# Fitting an antibody to a DUF4911 protein

The binder, an antibody Fv, covers a patch of helix, strand and loop on a DUF4911 domain-containing protein from Bacilli, where hydrophobic side chains lie among acidic ones. All structures and binding outcomes here are computed, not measured.

Target: MESMIIPKKETLIYFDKVDSWILSEEITDNGIILVFKKDTPKEISTLLDIIKDKLDFKIKDYSISN

Starting design: VH: QVQLVQSGAEVKKPGSSVKVSCKASGGSISSQLISWVRQAPGQGLEWMGWILHLFGKLNYAQKFQGRVIITADESSNTAYMELNSLKSEDTAVYYCAKARHAVIFPDGGIYGTAIAIWGQGTMVTVSS VL: DIVLTQTPLSLPVSLGDQASISCRSSQSLLSSDGITALHWYLQKPGQSPKLLIYKVSNRYSGVPDRFSGSGSGTDFTLKISRVEAEDLGVYFCSQTAQGTPYTFGAGTKLELK

Predicted complex (target, then binder):
Amino acid sequence: MESMIIPKKETLIYFDKVDSWILSEEITDNGIILVFKKDTPKEISTLLDIIKDKLDFKIKDYSISN
Amino acid sequence: QVQLVQSGAEVKKPGSSVKVSCKASGGSISSQLISWVRQAPGQGLEWMGWILHLFGKLNYAQKFQGRVIITADESSNTAYMELNSLKSEDTAVYYCAKARHAVIFPDGGIYGTAIAIWGQGTMVTVSS
Amino acid sequence: DIVLTQTPLSLPVSLGDQASISCRSSQSLLSSDGITALHWYLQKPGQSPKLLIYKVSNRYSGVPDRFSGSGSGTDFTLKISRVEAEDLGVYFCSQTAQGTPYTFGAGTKLELK
Repeated sequence: MESMIIPKKETLIYFDKVDSWILSEEITDNGIILVFKKDTPKEISTLLDIIKDKLDFKIKDYSISN
Repeated sequence: QVQLVQSGAEVKKPGSSVKVSCKASGGSISSQLISWVRQAPGQGLEWMGWILHLFGKLNYAQKFQGRVIITADESSNTAYMELNSLKSEDTAVYYCAKARHAVIFPDGGIYGTAIAIWGQGTMVTVSS
Repeated sequence: DIVLTQTPLSLPVSLGDQASISCRSSQSLLSSDGITALHWYLQKPGQSPKLLIYKVSNRYSGVPDRFSGSGSGTDFTLKISRVEAEDLGVYFCSQTAQGTPYTFGAGTKLELK
């Protein structure tokens, strides 16, 4: 273990609460575009909107699958 | 959802090279973290390396450093794994596979996620 | 490299049995980033591996709830509460820890008695 980065609190919340709802992703040079599962609860998208600008990485956009 | 379709089986002689292709559909190959994993007959799985083409990032397992070349071509939406100086112990099924989710941290590390979507595999037989 | 040791290597069962498969890593997978990147796969005869469980305990999409994962540090377990015929095959644990090559366990063959 040569590099140890302590993630921001919001990044830990993301991996704990949000990550499991991801259906697909597209990585772009300007951030990640995420598609979430059809049955994703509204509280997950609300949480993501609160934390996304505080993450250790950039989310460009997201949507819920039909 | 991304699907990965690989090139057909190959029979090779020792000392030669093989180049296995992995064509993506349902998404861009360059936007995915793509791993190559092989499985010798009756054996377990062995990770060979990954590519994240959009960012020009590559990571090779030490064992294959110098013999493996992993590339991608955005125009054909295809990743490739070339293995040189083949030996009989390179006989295996070769898989390309994409990560479920990949995150790039400020240190340049790739975090988070299991290999989720696998190609059908390509049998490469090395015999004299 | 992180070595993953699976036990047992062969697990004979009857349909409806509970099954338990162990994976032990040569070093702790608990990292300062809070991510324990330990995953489980099933490979059925003639097929590619399929992801079952990621990050210790998260079921992948479409995986039945009879599959569960647990563990921390170096000791991890996959459990199947009631084995069905479709569950037969070889189970692998895998790790994708930061700063080290990805590695796999040698596999556990779940097979009928």

Numbering runs sequentially along each chain rather than by an antibody scheme. Binder residues are marked heavy or light. Each candidate is built on and compared with the parent, the best design so far.

## Candidate 1

What does light S32->P + D33->Y do in CDR-L1?

Prediction: The candidate ranks better and becomes the parent. Both old residues only graze the target. Now light P32 rests on target I5, and light Y33 on target I5, P7 and D56. Added hydrophobic contact probably helps, though this pair cannot separate the contributions.

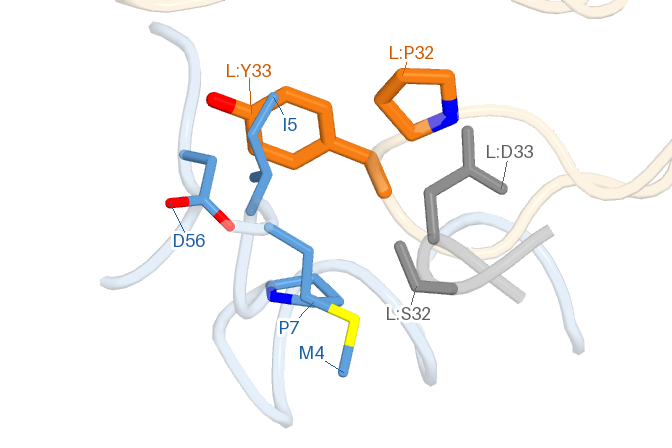
Light S32->P + D33->Y near target I5, P7 and D56, with old side chains gray, new ones orange and target residues blue. Here and below, any dashes link polar atoms that lie close in one sampled model; the discussion ignores those that don't recur across predictions.

## Candidate 2

How does heavy P106->F fare in CDR-H3?

Prediction: Predicted affinity rises, and the mutation is kept. Proline contacts only target D56. Phenylalanine extends to target F57 and K58 and forms a backbone hydrogen bond with D56. The larger ring and the backbone NH, which proline lacks, may both contribute.

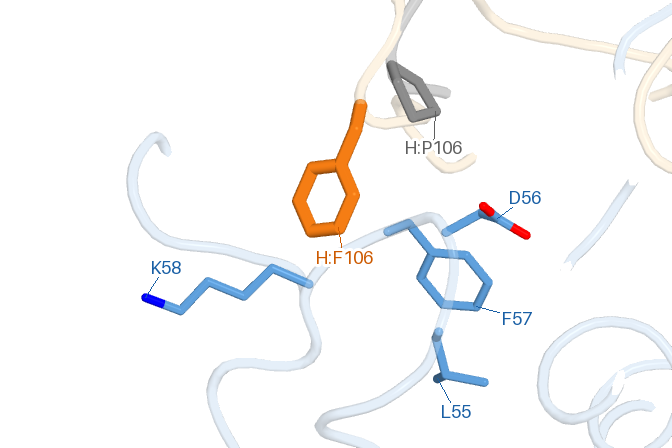
Heavy P106->F beside target D56, F57 and K58.

## Candidate 3

What follows from heavy L52->V + R100->Y?

Prediction: This is a poorer predicted binder. Heavy 52 in CDR-H2 still contacts target I27. In CDR-H3, heavy 100 trades its salt bridge and hydrogen bond with target D19 for a hydrogen bond to the target I22 backbone. The lost charge pair is a plausible cause.

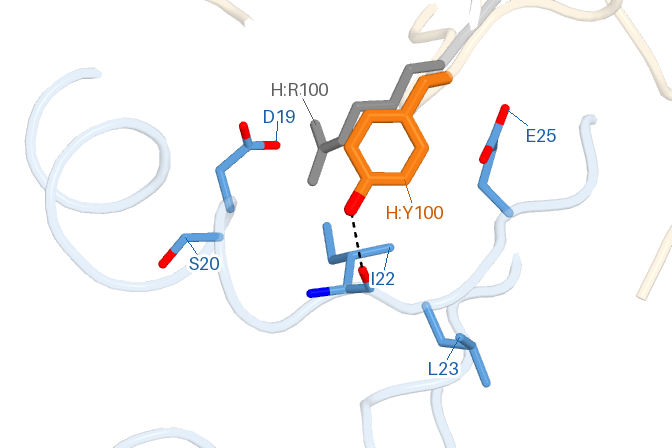
Heavy R100->Y near target D19 and I22.

## Candidate 4

What is the effect of heavy F105->L in CDR-H3?

Prediction: It is expected to reduce affinity. Phenylalanine lies against target F15, D56 and F57, whereas leucine retains only D56. Hydrophobicity alone seems insufficient to span the two target rings.

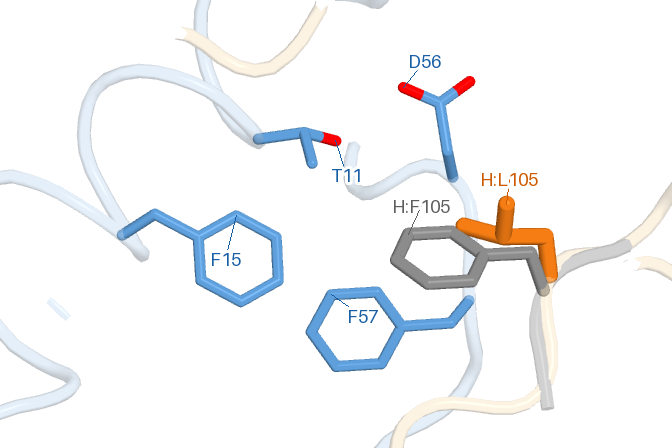
Heavy F105->L among target F15, D56 and F57.

## Candidate 5

How does heavy A99->V + R100->L compare?

Prediction: It ranks worse. Heavy 99 in CDR-H3 only brushes target E25 either way, and leucine gives up arginine's bonds to target D19. As in candidate 3, heavy H101 also leaves target Y14. Both results suggest arginine matters, though neither changes it alone.

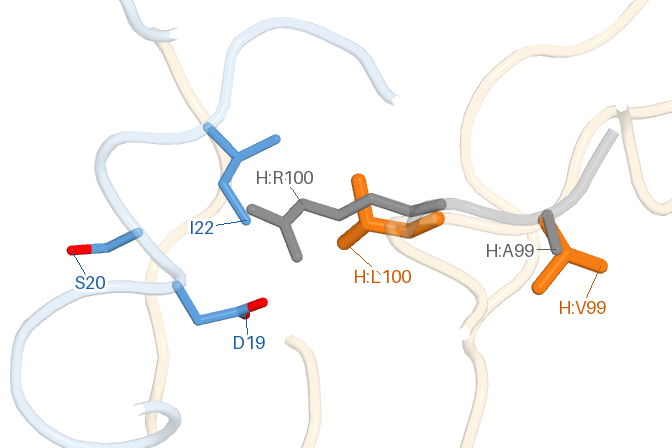
Heavy A99->V + R100->L near target D19, S20 and I22.

## Candidate 6

What happens with heavy S31->L + light Y33->V?

Prediction: Predicted affinity falls sharply. In CDR-H1, leucine keeps the backbone pairing with target I27 but loses serine's additional hydrogen bond. Valine loses tyrosine's packing on target I5, P7 and D56. Either loss could contribute.

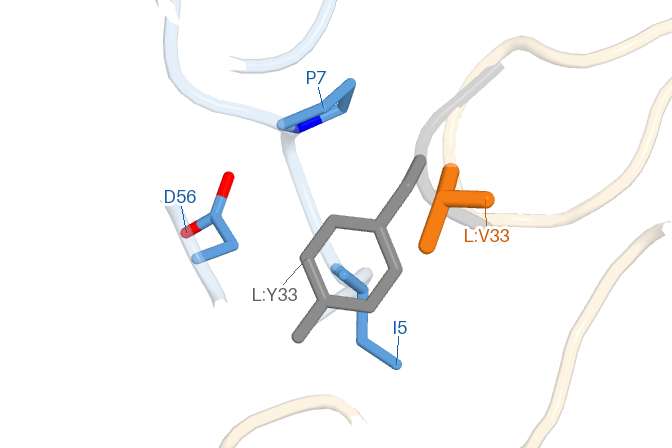
Light Y33->V near target I5, P7 and D56.

## Candidate 7

Where does light P32->W + G34->A rank?

Prediction: It ranks about level with the parent, which stays. Tryptophan contacts target I5, as proline does, and adds a hydrogen bond to its backbone. Alanine skims target L12, where glycine has no steady contact. Losses elsewhere, including heavy K98's salt bridge to target E25, may offset these additions.

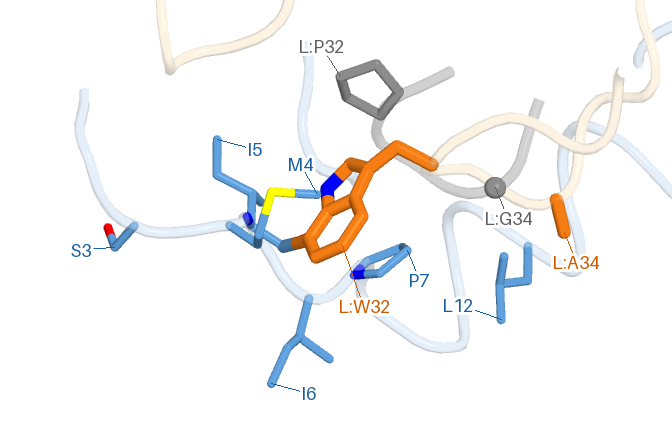
Light P32->W + G34->A near target I5, P7 and L12.

## Candidate 8

What does heavy F105->N do?

Prediction: The candidate ranks worse. Small, polar asparagine loses target F15 and scarcely reaches target D56 and F57. Together with leucine's result, this points to a need for a large aromatic side chain.

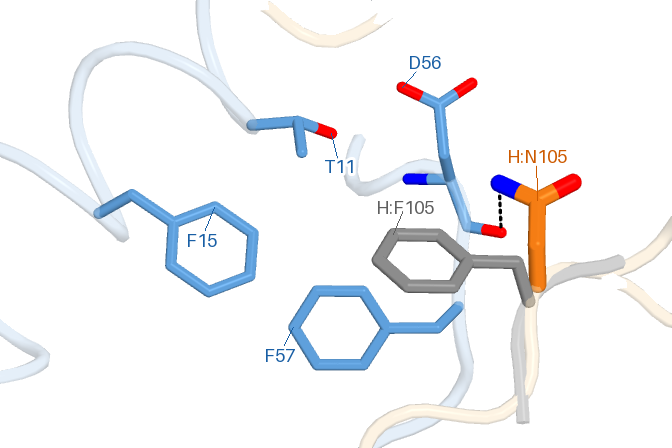
Heavy F105->N among target F15, D56 and F57.

## Candidate 9

What comes of light Y33->D alone?

Prediction: Predicted affinity falls. The restored aspartate touches target F15 instead of I5, P7 and D56, and light K55 in CDR-L2 loses its salt bridge to target D19. This isolates tyrosine's advantage, probably because a ring suits the largely nonpolar patch better than a charge.

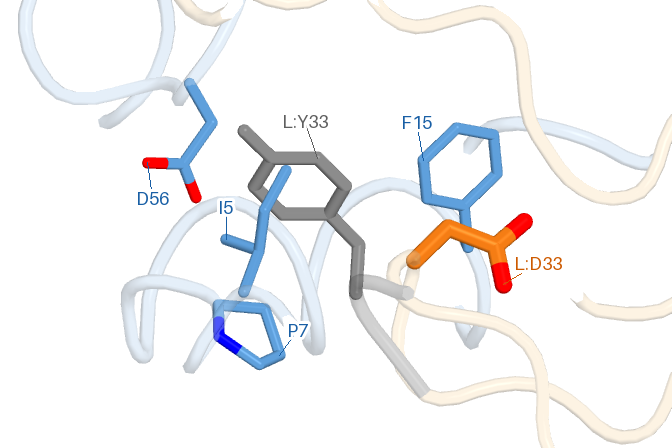
Light Y33->D near target I5, P7, F15 and D56.

## Candidate 10

How does light P32->S + Y33->D fare?

Prediction: It is a far poorer predicted binder. Serine hydrogen-bonds to the target I5 backbone, but both residues lose their packing. The drop exceeds that of light Y33->D alone, suggesting that proline also contributes, at least beside aspartate.

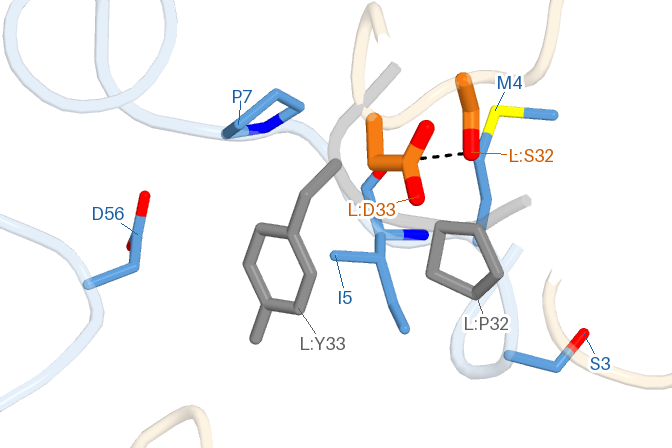
Light P32->S + Y33->D near target I5, P7 and D56.

## Candidate 11

What results from light Y33->N + T100->P?

Prediction: The pair is expected to reduce affinity. Asparagine makes only glancing contacts, while light 100 in CDR-L3 has no steady target contact before or after. Losing tyrosine's packing on target I5, P7 and D56 is the likelier cause, even with an uncharged replacement.

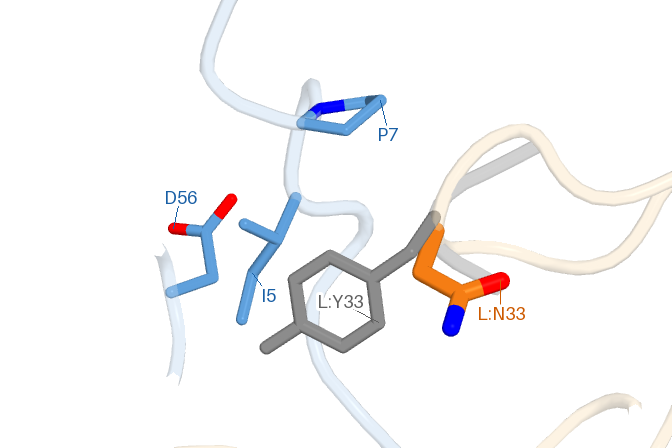
Light Y33->N near target I5, P7 and D56.

## Candidate 12

What does heavy T113->D do in CDR-H3?

Prediction: It ranks better and is carried forward. Threonine has no steady target contact, and aspartate sits near target D19, where like charges should repel. Elsewhere, heavy H101 gains contacts with target D19 and E25, and heavy V103 with target F15, while others are lost. The contacts do not clearly explain the gain.

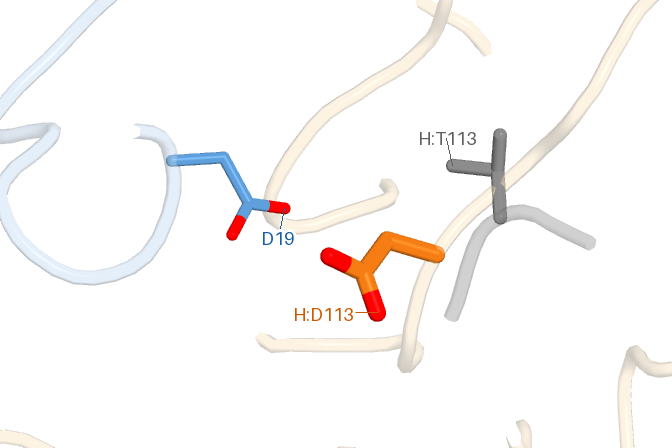
Heavy T113->D near target D19.

## Candidate 13

How does heavy A102->V + light A97->L compare?

Prediction: The pair is expected to enhance affinity and becomes the parent. In CDR-H3, valine keeps alanine's backbone hydrogen bond to target E25 and adds hydrophobic contact with target I27. Light 97 in CDR-L3 has no steady target contact either way. Valine is the more obvious explanation, but is not tested alone.

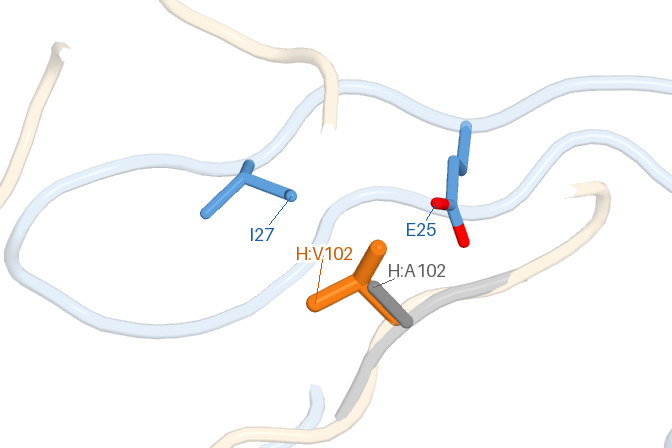
Heavy A102->V beside target E25 and I27.

## Candidate 14

What follows from heavy L54->I + F106->W?

Prediction: Predicted affinity falls. In CDR-H2, isoleucine retains the contacts with target I27 and T28. Tryptophan keeps phenylalanine's contacts and adds a hydrogen bond to the target L55 backbone. Apart from light Y33 leaving target T11, the contacts offer little explanation.

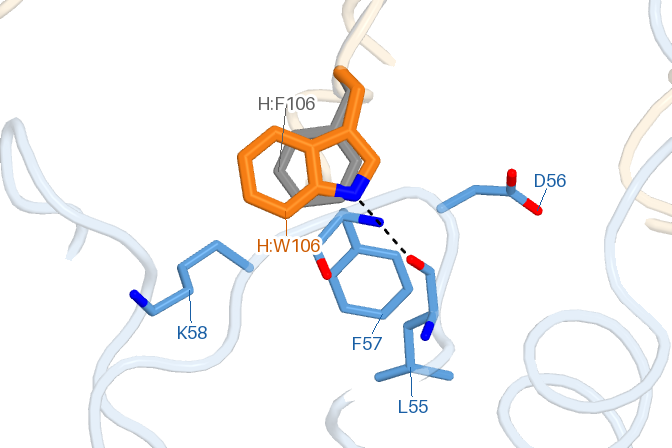
Heavy F106->W beside target L55, D56, F57 and K58.

## Candidate 15

Where does heavy Q32->H + L54->M rank?

Prediction: Predicted affinity is essentially unchanged, and the parent stays. Heavy 32 in CDR-H1 remains at the fringe of target E25. Methionine keeps target T28 but loses I27, while heavy S31 gains a backbone hydrogen bond to I27, perhaps compensating.

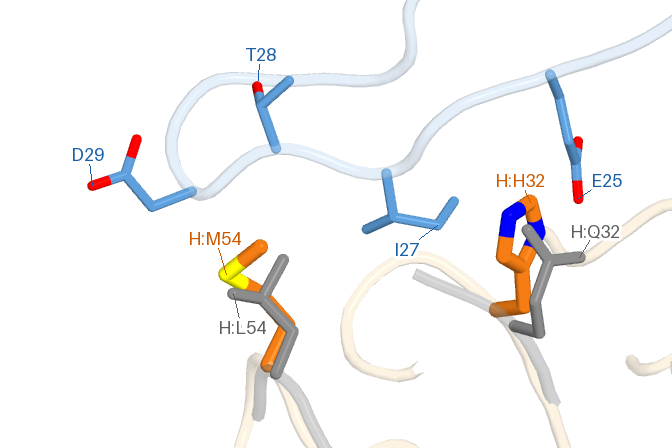
Heavy Q32->H + L54->M near target E25, I27 and T28.

## Candidate 16

What happens with heavy F105->L + light Y54->E?

Prediction: It ranks far worse. Leucine again loses target F15 and F57. Glutamate loses the framework tyrosine's contact with target S20, and light Y33 slips off target I5 and D56. The framework mutation may deepen the drop, though the parent has changed since candidate 4.

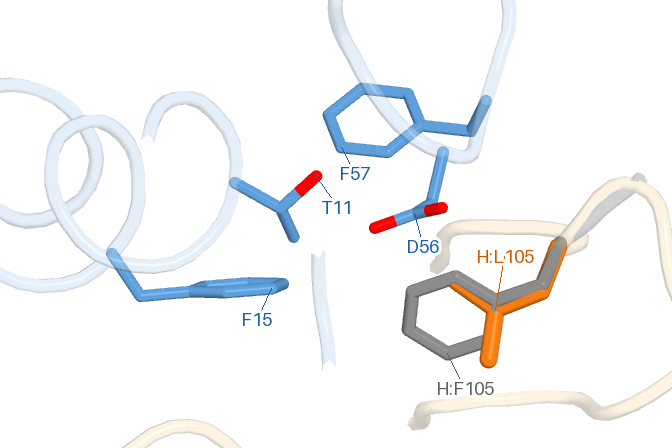
Heavy F105->L among target F15, D56 and F57.

## What this target wants

The best design is candidate 13, a far better predicted binder than the start, with a confidently modelled interface. It carries heavy A102->V + P106->F + T113->D and light S32->P + D33->Y + A97->L.

Final design: VH: QVQLVQSGAEVKKPGSSVKVSCKASGGSISSQLISWVRQAPGQGLEWMGWILHLFGKLNYAQKFQGRVIITADESSNTAYMELNSLKSEDTAVYYCAKARHVVIFFDGGIYGDAIAIWGQGTMVTVSS VL: DIVLTQTPLSLPVSLGDQASISCRSSQSLLSPYGITALHWYLQKPGQSPKLLIYKVSNRYSGVPDRFSGSGSGTDFTLKISRVEAEDLGVYFCSQTLQGTPYTFGAGTKLELK

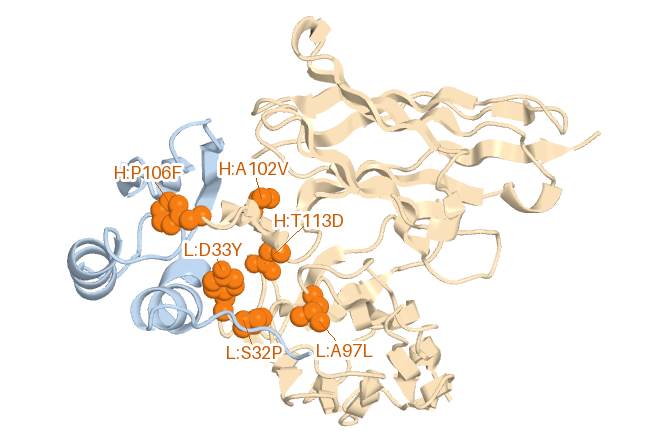
The final complex, with target pale blue, binder pale orange and side chains that differ from the start as orange spheres.

The predictions most clearly favor aromatic side chains at three positions: heavy F105 against target F15 and F57, heavy F106 along target D56 to K58, and light Y33 over target I5 and P7, supported by light P32.

With less direct evidence, they favor keeping positive heavy R100 and light K55 at target D19, a small hydrogen-bonding residue at heavy 31, and hydrophobic heavy V102, L54 and F55 around target I27. Heavy D113 is favored for unclear reasons, so it is no general argument for pairing like charges.

They disfavor smaller, nonaromatic replacements at heavy 105 and light 33, and designs that remove the charge at heavy 100. Extra bulk and an extra hydrogen bond are no guarantee: neither tryptophan candidate improves predicted affinity.